Nanobody variants against a Lactobacillales helix-turn-helix protein

The target was a helix-turn-helix protein from Lactobacillales, possibly one domain of a longer chain. Its site combined a helical face with a strand and the loops at either end of that strand.

Target sequence: MTENGGARIDKQAARDRATDKSSQILLKIRQSKNLSQAQLAEISGRKQSYISRVESKQQNISLSTLEEIVGSVGGTLHMSIDL

Starting nanobody (VHH): EVQLVESGGGLVQAGGSLRLFCAASGFTVSNYDMAWLRQAPGKRREWVAYILDDILSIMADSVKDRFTISRDNAKNTVSLQMNSLKPEDTAIYFCARWEITKDPSGNPVAGFYTYWGQGTQVTVSS

Here is the predicted structure of the unmutated complex.
């Protein structure tokens, strides 16, 4: 396995998937509560520009920050793993 | 033709359980984010849950410890397990397919419920 091989490609693919999911989650909660980006920013204690960048896939977001934003509008993220 | 058909509703006493099913035809549910919504008498339709994939879902806080959304890809169905039901859970429950609109650069700009089922009535008595 080369240093330019699967590990770097896997990391970029993972970032792209996470960015897609984060964007879609914010869009869903805004739609569910009929909120603008500015309103979600106010409620979640974030800047509107941050909300905009996450939704447009220009900004990574930590799971804890995502949980906080989802929780600010009365939602809860559920994750499960079958082993 | 895309169709969504909800079933499993009924009358149940408070504290009871029901499992709702959403049978999809004309598309594969695993290719889409799916949702359950509900509309109580005289109220606006409200979101209950989203399922994004087999491990990730979003639940409304009012139901987070009582309801579970799941997907059966082999049967092409989405389910809503409802436990510890309360009279305030009384509503018509709808299954919906969620989709995004993207700009020319491929960035998401809006989301919509593009297809709906007919709904199934859940009534929780005291």
């Amino acid at each position: 396995m080369t240093e330019n091989g699967g590990a770097r490609i896997d990391k970029q693919a993972a970032r792209d998937r996470a960015t897609d999911k984060s964007s879609q989650i914010l869009l869903k909660i805004r739609q569910s509560k009929n909120l603008s980006q500015a309103q979600l920013a106010e409620i979640s204690g974030r800047k509107q520009s941050y909300i905009s960048r996450v939704e447009s896939k220009q900004q990574n977001i930590s799971l804890s920050t995502l949980e906080e934003i989802v929780g600010s509008v009365g939602g809860t993220l559920h994750m499960s793993i079958d082993l | 033709e895309v169709q969504l058909v909800e079933s499993g509703g009924g009358l149940v006493q408070a504290g009871g359980s029901l499992r709702l099913f959403c049978a999809a035809s004309g598309f594969t549910v695993s290719n889409y984010d799916m949702a359950w919504l509900r509309q109580a008498p005289g109220k606006r339709r409200e979101w209950v849950a989203y399922i994004l994939d087999d491990i990730l879902s979003i639940m409304a806080d009012s139901v987070k410890d009582r309801f579970t959304i799941s997907r059966d890809n082999a049967k092409n169905t989405v389910s809503l397990q409802m436990n510890s039901l309360k009279p305030e859970d009384t509503a018509i429950y709808f299954c919906a397919r969620w989709e995004i609109t993207k700009d020319p650069s491929g960035n998401p700009v809006a989301g919509f419920y593009t297809y709906w089922g007919q709904g199934t009535q859940v009534t929780v008595s005291s």

Numbering runs sequentially along each chain and follows no antibody scheme. At the start, the binder's CDR loops met the target helix between K21 and S32, while CDR2 and the adjoining framework paired backbone to backbone with target G74 to S80. All structures and effects on binding described here were computed by prediction, not measured in a laboratory. Each round changed the parent, meaning the best binder so far, and was compared with it.

Round 1. M59Q+W98T was predicted to weaken the interaction with the target greatly. In the parent, binder M59 made a backbone hydrogen bond with target T76 and lay against H78, while binder W98 covered target L27, K28 and Q31 and hydrogen-bonded to Q31. The variant could not be placed reliably on the target. Losing the broad indole ring was a plausible cause, but the two changes were not separated.

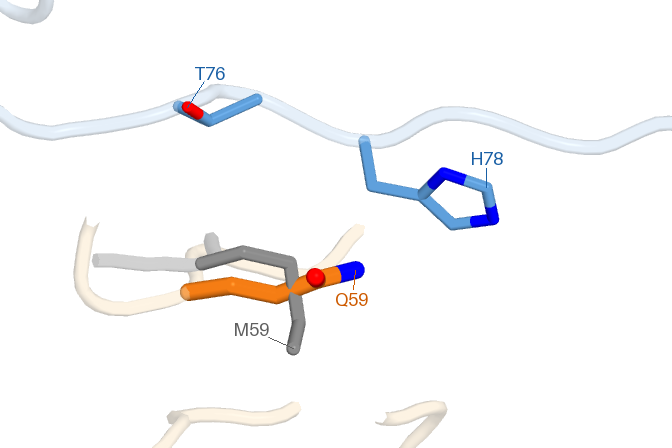
Binder change M59Q beside target T76 and H78, with the old side chain gray, the new one orange and target residues blue. These views use one predicted model apiece and draw its polar contacts as dashes; a bond that most other predictions lack is treated as absent in the text.

Round 2. With Y113S, the binder was expected to bind the target less readily. Y113, in CDR3, had rested against target Q31, and no dependable arrangement emerged with serine. A small polar side chain may have offered too little nonpolar surface here.

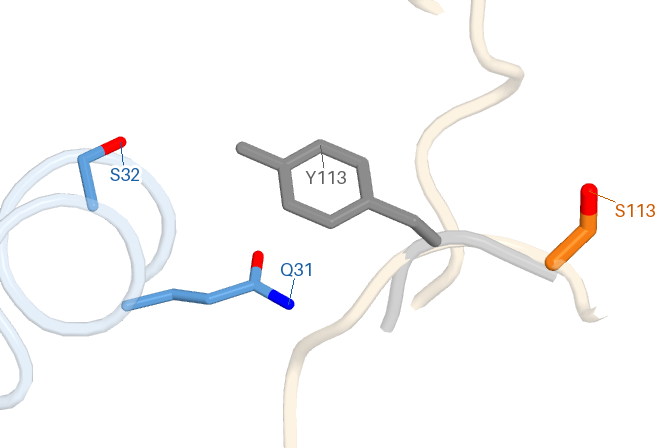
Y113S near target Q31 and S32, with the variant laid onto the parent's pose.

Round 3. The S57N variant's predicted engagement with the target remained about steady. This CDR2 position kept its backbone hydrogen bond with target H78, as might be expected of a bond that uses no side chain. The asparagine also leaned on H78, and binder L56 reached target L77, but these additions brought no clear benefit and the change was not kept.

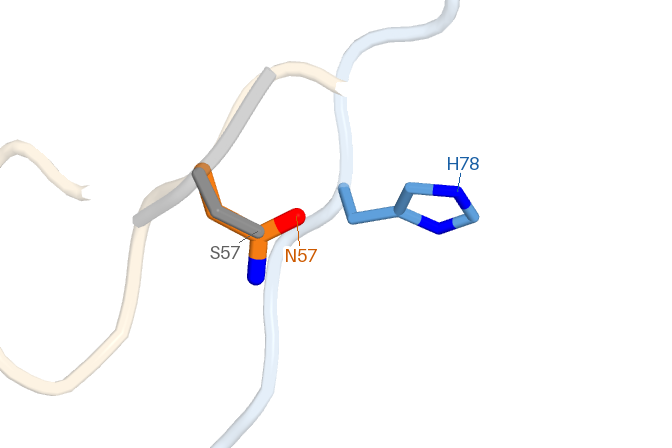
S57N beside target H78.

Round 4. D33S weakened the modelled interaction severely. D33, in CDR1, had sat against target K28 and formed a salt bridge with it, whereas the variant had no trustworthy placement. Serine is shorter and uncharged, so it probably left the lysine's positive charge poorly compensated within the interface.

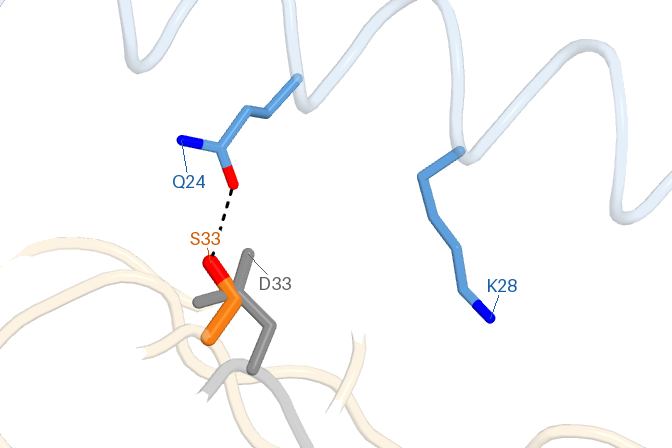
D33S with target Q24 and K28.

Round 5. Given G111Q+Y113Q, the binder was predicted to bind far less readily. Both CDR3 positions had met target Q31, G111 through a backbone hydrogen bond and Y113 through packing. The variant's position on the target was uncertain. Adding a side chain to glycine could have distorted the loop, and removing the ring could have cost packing, but neither effect was isolated.

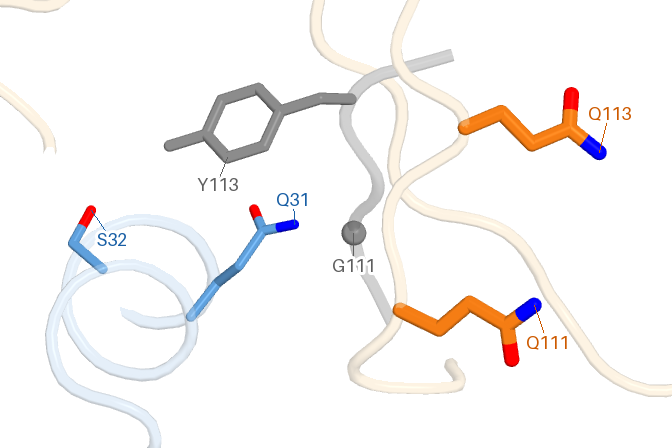
G111Q+Y113Q near target Q31 and S32, with the variant laid onto the parent's pose.

Round 6. The L52W variant's computed engagement faded sharply. L52, in CDR2, had nestled against target I25 and K28 on the helix, and no reliable complex emerged with tryptophan. The likely reading was that a space suited to leucine could not take a much larger, rigid ring.

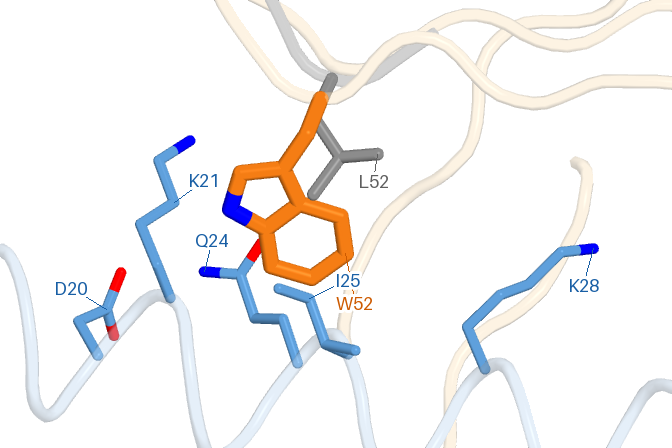
L52W among target D20, K21, Q24, I25 and K28.

Round 7. The prediction for L56Y+Y113I was that it weakened the interaction. Binder L56 had made a hydrophobic contact with target M79, and binder Y113 had touched target Q31. The variant's fit was too uncertain to show what replaced those contacts, and either change, or both, could have been responsible.

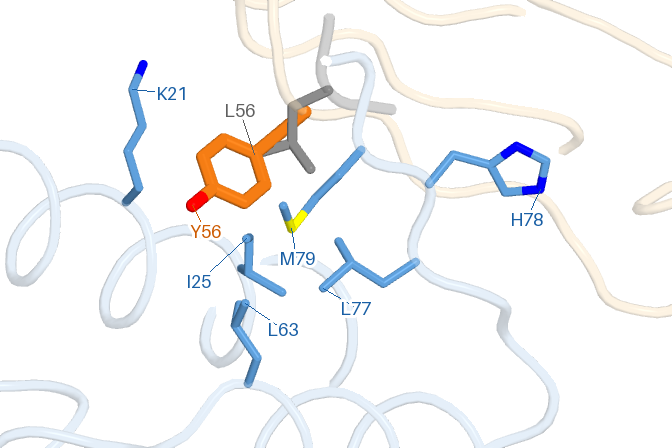
L56Y with target K21, I25, L63, L77, H78 and M79.

Round 8. Carrying Y50D+M59Y, the binder was expected to bind much less readily. Y50, in CDR2, had lain along target K28 and hydrogen-bonded to both the K28 backbone and target S32. Binder M59 had paired with target T76 and touched H78. The variant had no dependable placement, and with the helix and strand contacts altered together, this round could not apportion the loss.

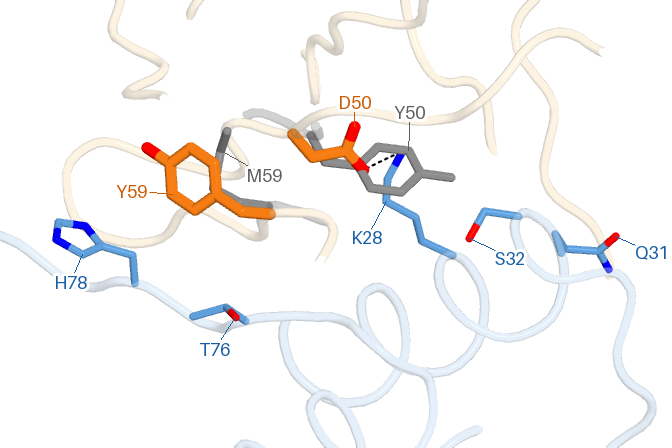
Y50D+M59Y with target K28, Q31, S32, T76 and H78.

Round 9. The D53W variant's engagement with the target was predicted to fade. D53, in CDR2, had formed a salt bridge with target K21, which tryptophan cannot supply. No clear binding arrangement emerged, and the missing charge, the added bulk or both may have mattered.

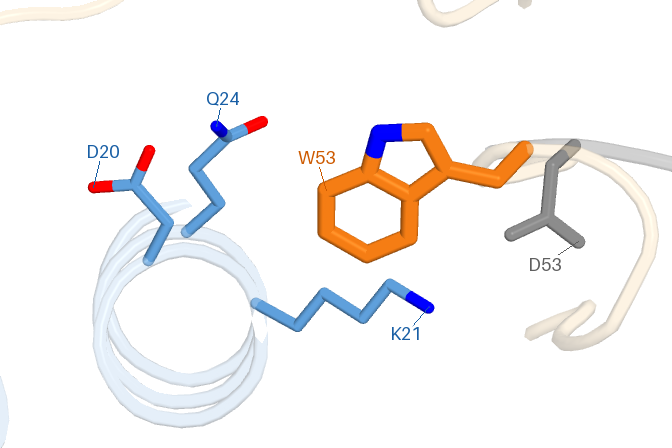
D53W near target D20, K21 and Q24.

Round 10. Y50D alone greatly weakened the predicted interaction. The variant could not be positioned with confidence, so this change was damaging even without M59Y. Aspartate might seem a good partner for target K28, but it probably lacked the reach and flat surface that let tyrosine cover the lysine and bond to its backbone and to target S32.

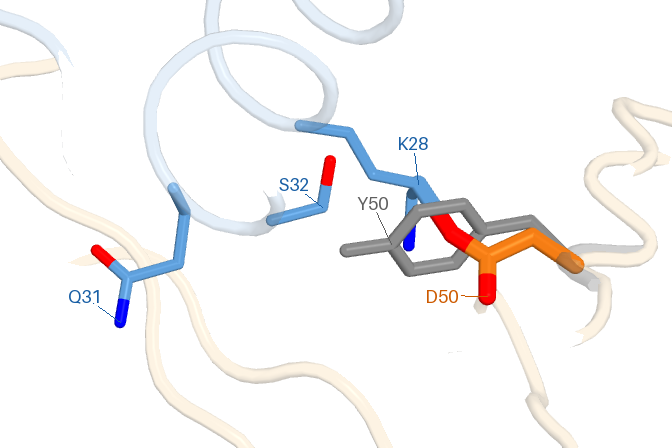
Y50D beside target K28, Q31 and S32.

Round 11. With I55H, the binder was predicted to bind the target more readily. Isoleucine at this CDR2 position had touched target S80 and shared a backbone hydrogen bond with it. Histidine preserved both contacts, added hydrogen bonds to target S80 and D82, and lay against D82. Binder L52 also gained a backbone hydrogen bond to target K21, and binder L56 settled against that lysine. A polar ring apparently suited the serine and aspartate better than a hydrocarbon did. This variant became the parent.

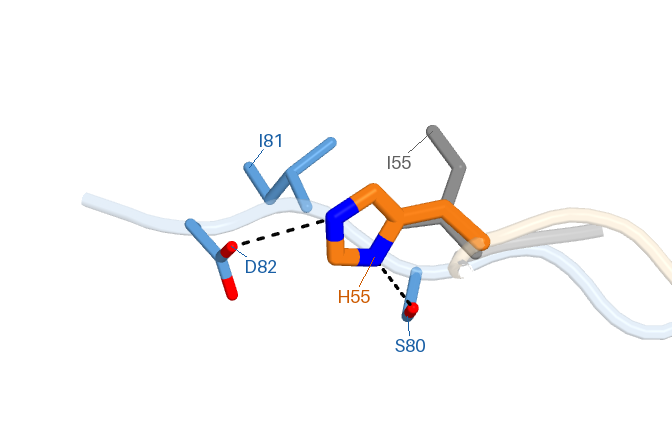
I55H with target S80, I81 and D82.

Round 12. The W98K variant's modelled engagement fell far below that of the new parent. W98, in CDR3, had spanned target L27, K28 and Q31, and the lysine variant had no reliable placement. A thin, flexible chain probably could not replace the ring's surface, and its charge may have been unwelcome next to target K28.

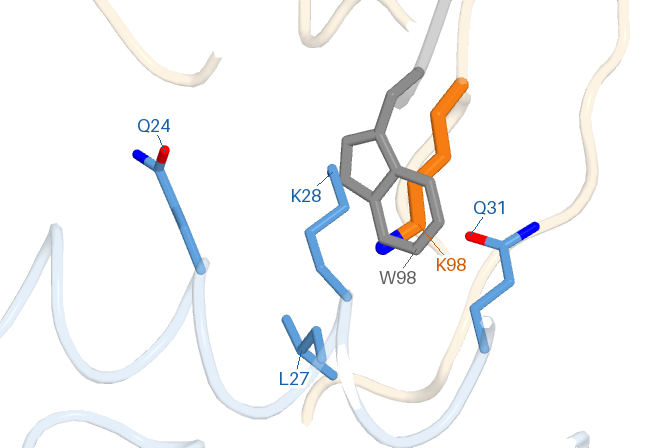
W98K among target Q24, L27, K28 and Q31.

Round 13. V29F was predicted to strengthen the interaction. Neither valine nor phenylalanine at this CDR1 position made steady contact with the target. Elsewhere, binder W47 lost a contact with target G75, and the hydrogen bonds from binder Y50 to target S32 and from binder L52 to target K21 disappeared. The contacts did not explain the gain, though the ring may have supported the loop from within. V29F joined I55H in the parent.

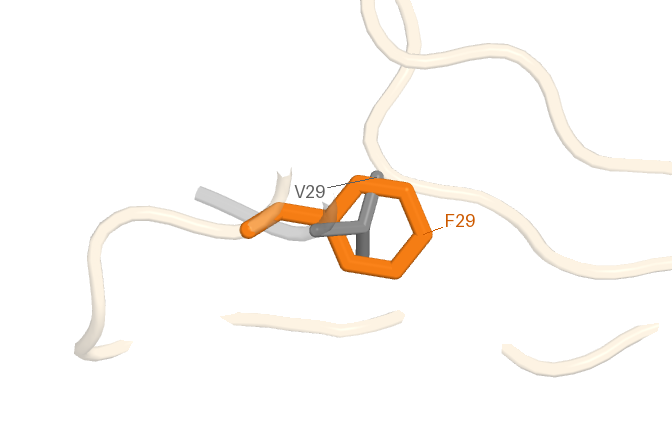
V29F, with no target residue close enough to be drawn.

Round 14. After D53N+Y113H, the binder was expected to bind far less readily. Binder D53 had made its salt bridge with target K21, and binder Y113 had rested on target Q31, but the variant gave no trustworthy complex. Asparagine keeps roughly the shape of aspartate without its charge, so the result was consistent with a need for that charge, although Y113H could also have caused the loss.

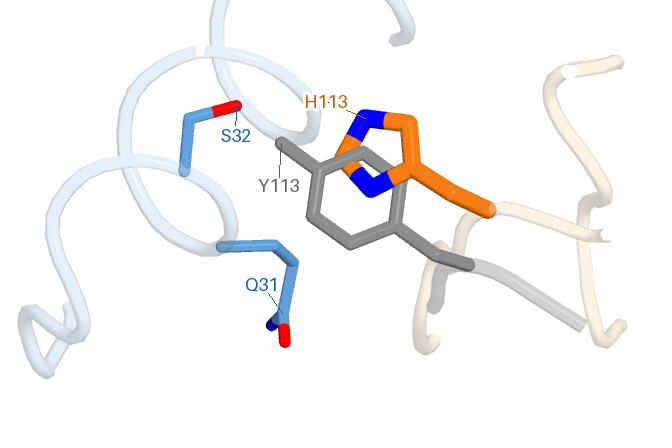
Y113H near target Q31 and S32.

Round 15. The D54L+Y113L variant's predicted engagement intensified. Binder position 54, in CDR2, only grazed target S80 before and after, and L113 merely brushed target Q31 where tyrosine had packed against it. Binder W47 regained target G75, and binder Y50 recovered its hydrogen bond to target S32. Meanwhile, binder I58, N107 and V109 lost contacts with target L77, S56 and R30, respectively. These mixed shifts gave no clear explanation, and neither change could be credited alone. Both were carried into the parent.

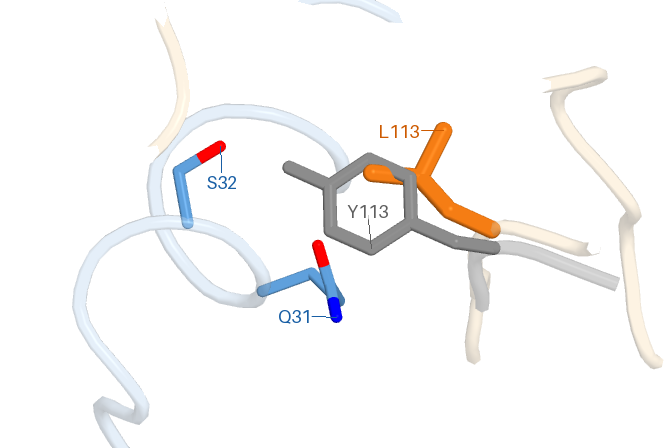
Y113L near target Q31 and S32.

Round 16. Y50D, made in this parent, greatly weakened the computed interaction. Binder Y50 had been lying along target K28 and hydrogen-bonding to its backbone and to target Q31 and S32. As in round 10, no reliable arrangement emerged with aspartate, suggesting that gains elsewhere had not made the tyrosine dispensable.

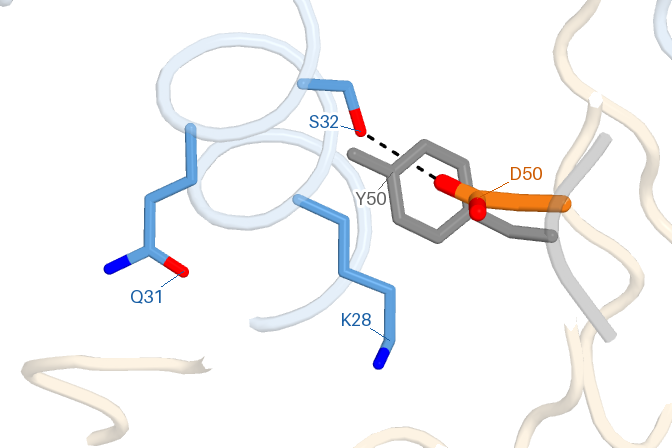
Y50D with target K28, Q31 and S32.

The best design overall came from round 15. It carried V29F+D54L+I55H+Y113L and was predicted to bind far better than the starting nanobody.

Final sequence: EVQLVESGGGLVQAGGSLRLFCAASGFTFSNYDMAWLRQAPGKRREWVAYILDLHLSIMADSVKDRFTISRDNAKNTVSLQMNSLKPEDTAIYFCARWEITKDPSGNPVAGFLTYWGQGTQVTVSS

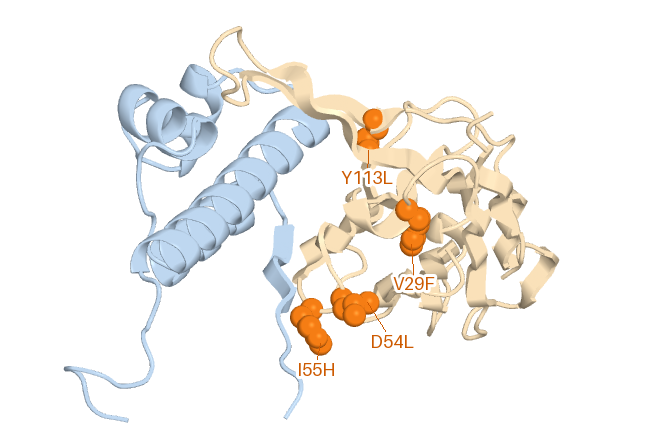
The whole final complex, with the target pale blue, the binder pale orange and the side chains that differ from the start as orange spheres.

On the target helix, the predictions favored a binder that surrounded target K28 with an acid at position 33, tyrosine at 50, a moderately sized hydrophobic residue such as leucine at 52, and tryptophan at 98. They also favored an acid at binder position 53, facing target K21.

Along the target strand and its flanking loops, the favored designs kept backbone pairing through binder positions 55, 57, 59 and 61. Position 57 accepted serine or asparagine, while 55 did better with histidine, which could hydrogen-bond to target S80 and D82. Away from the main contacts, the predictions preferred binder F29 and the pair L54 and L113, so position 113 did not always need an aromatic ring.

The single changes to avoid, as predicted, were serine at binder position 33 or 113, a bulky tryptophan at 52 or 53, and a charged residue in place of the ring at 50 or 98, even when that charge seemed to complement the target's.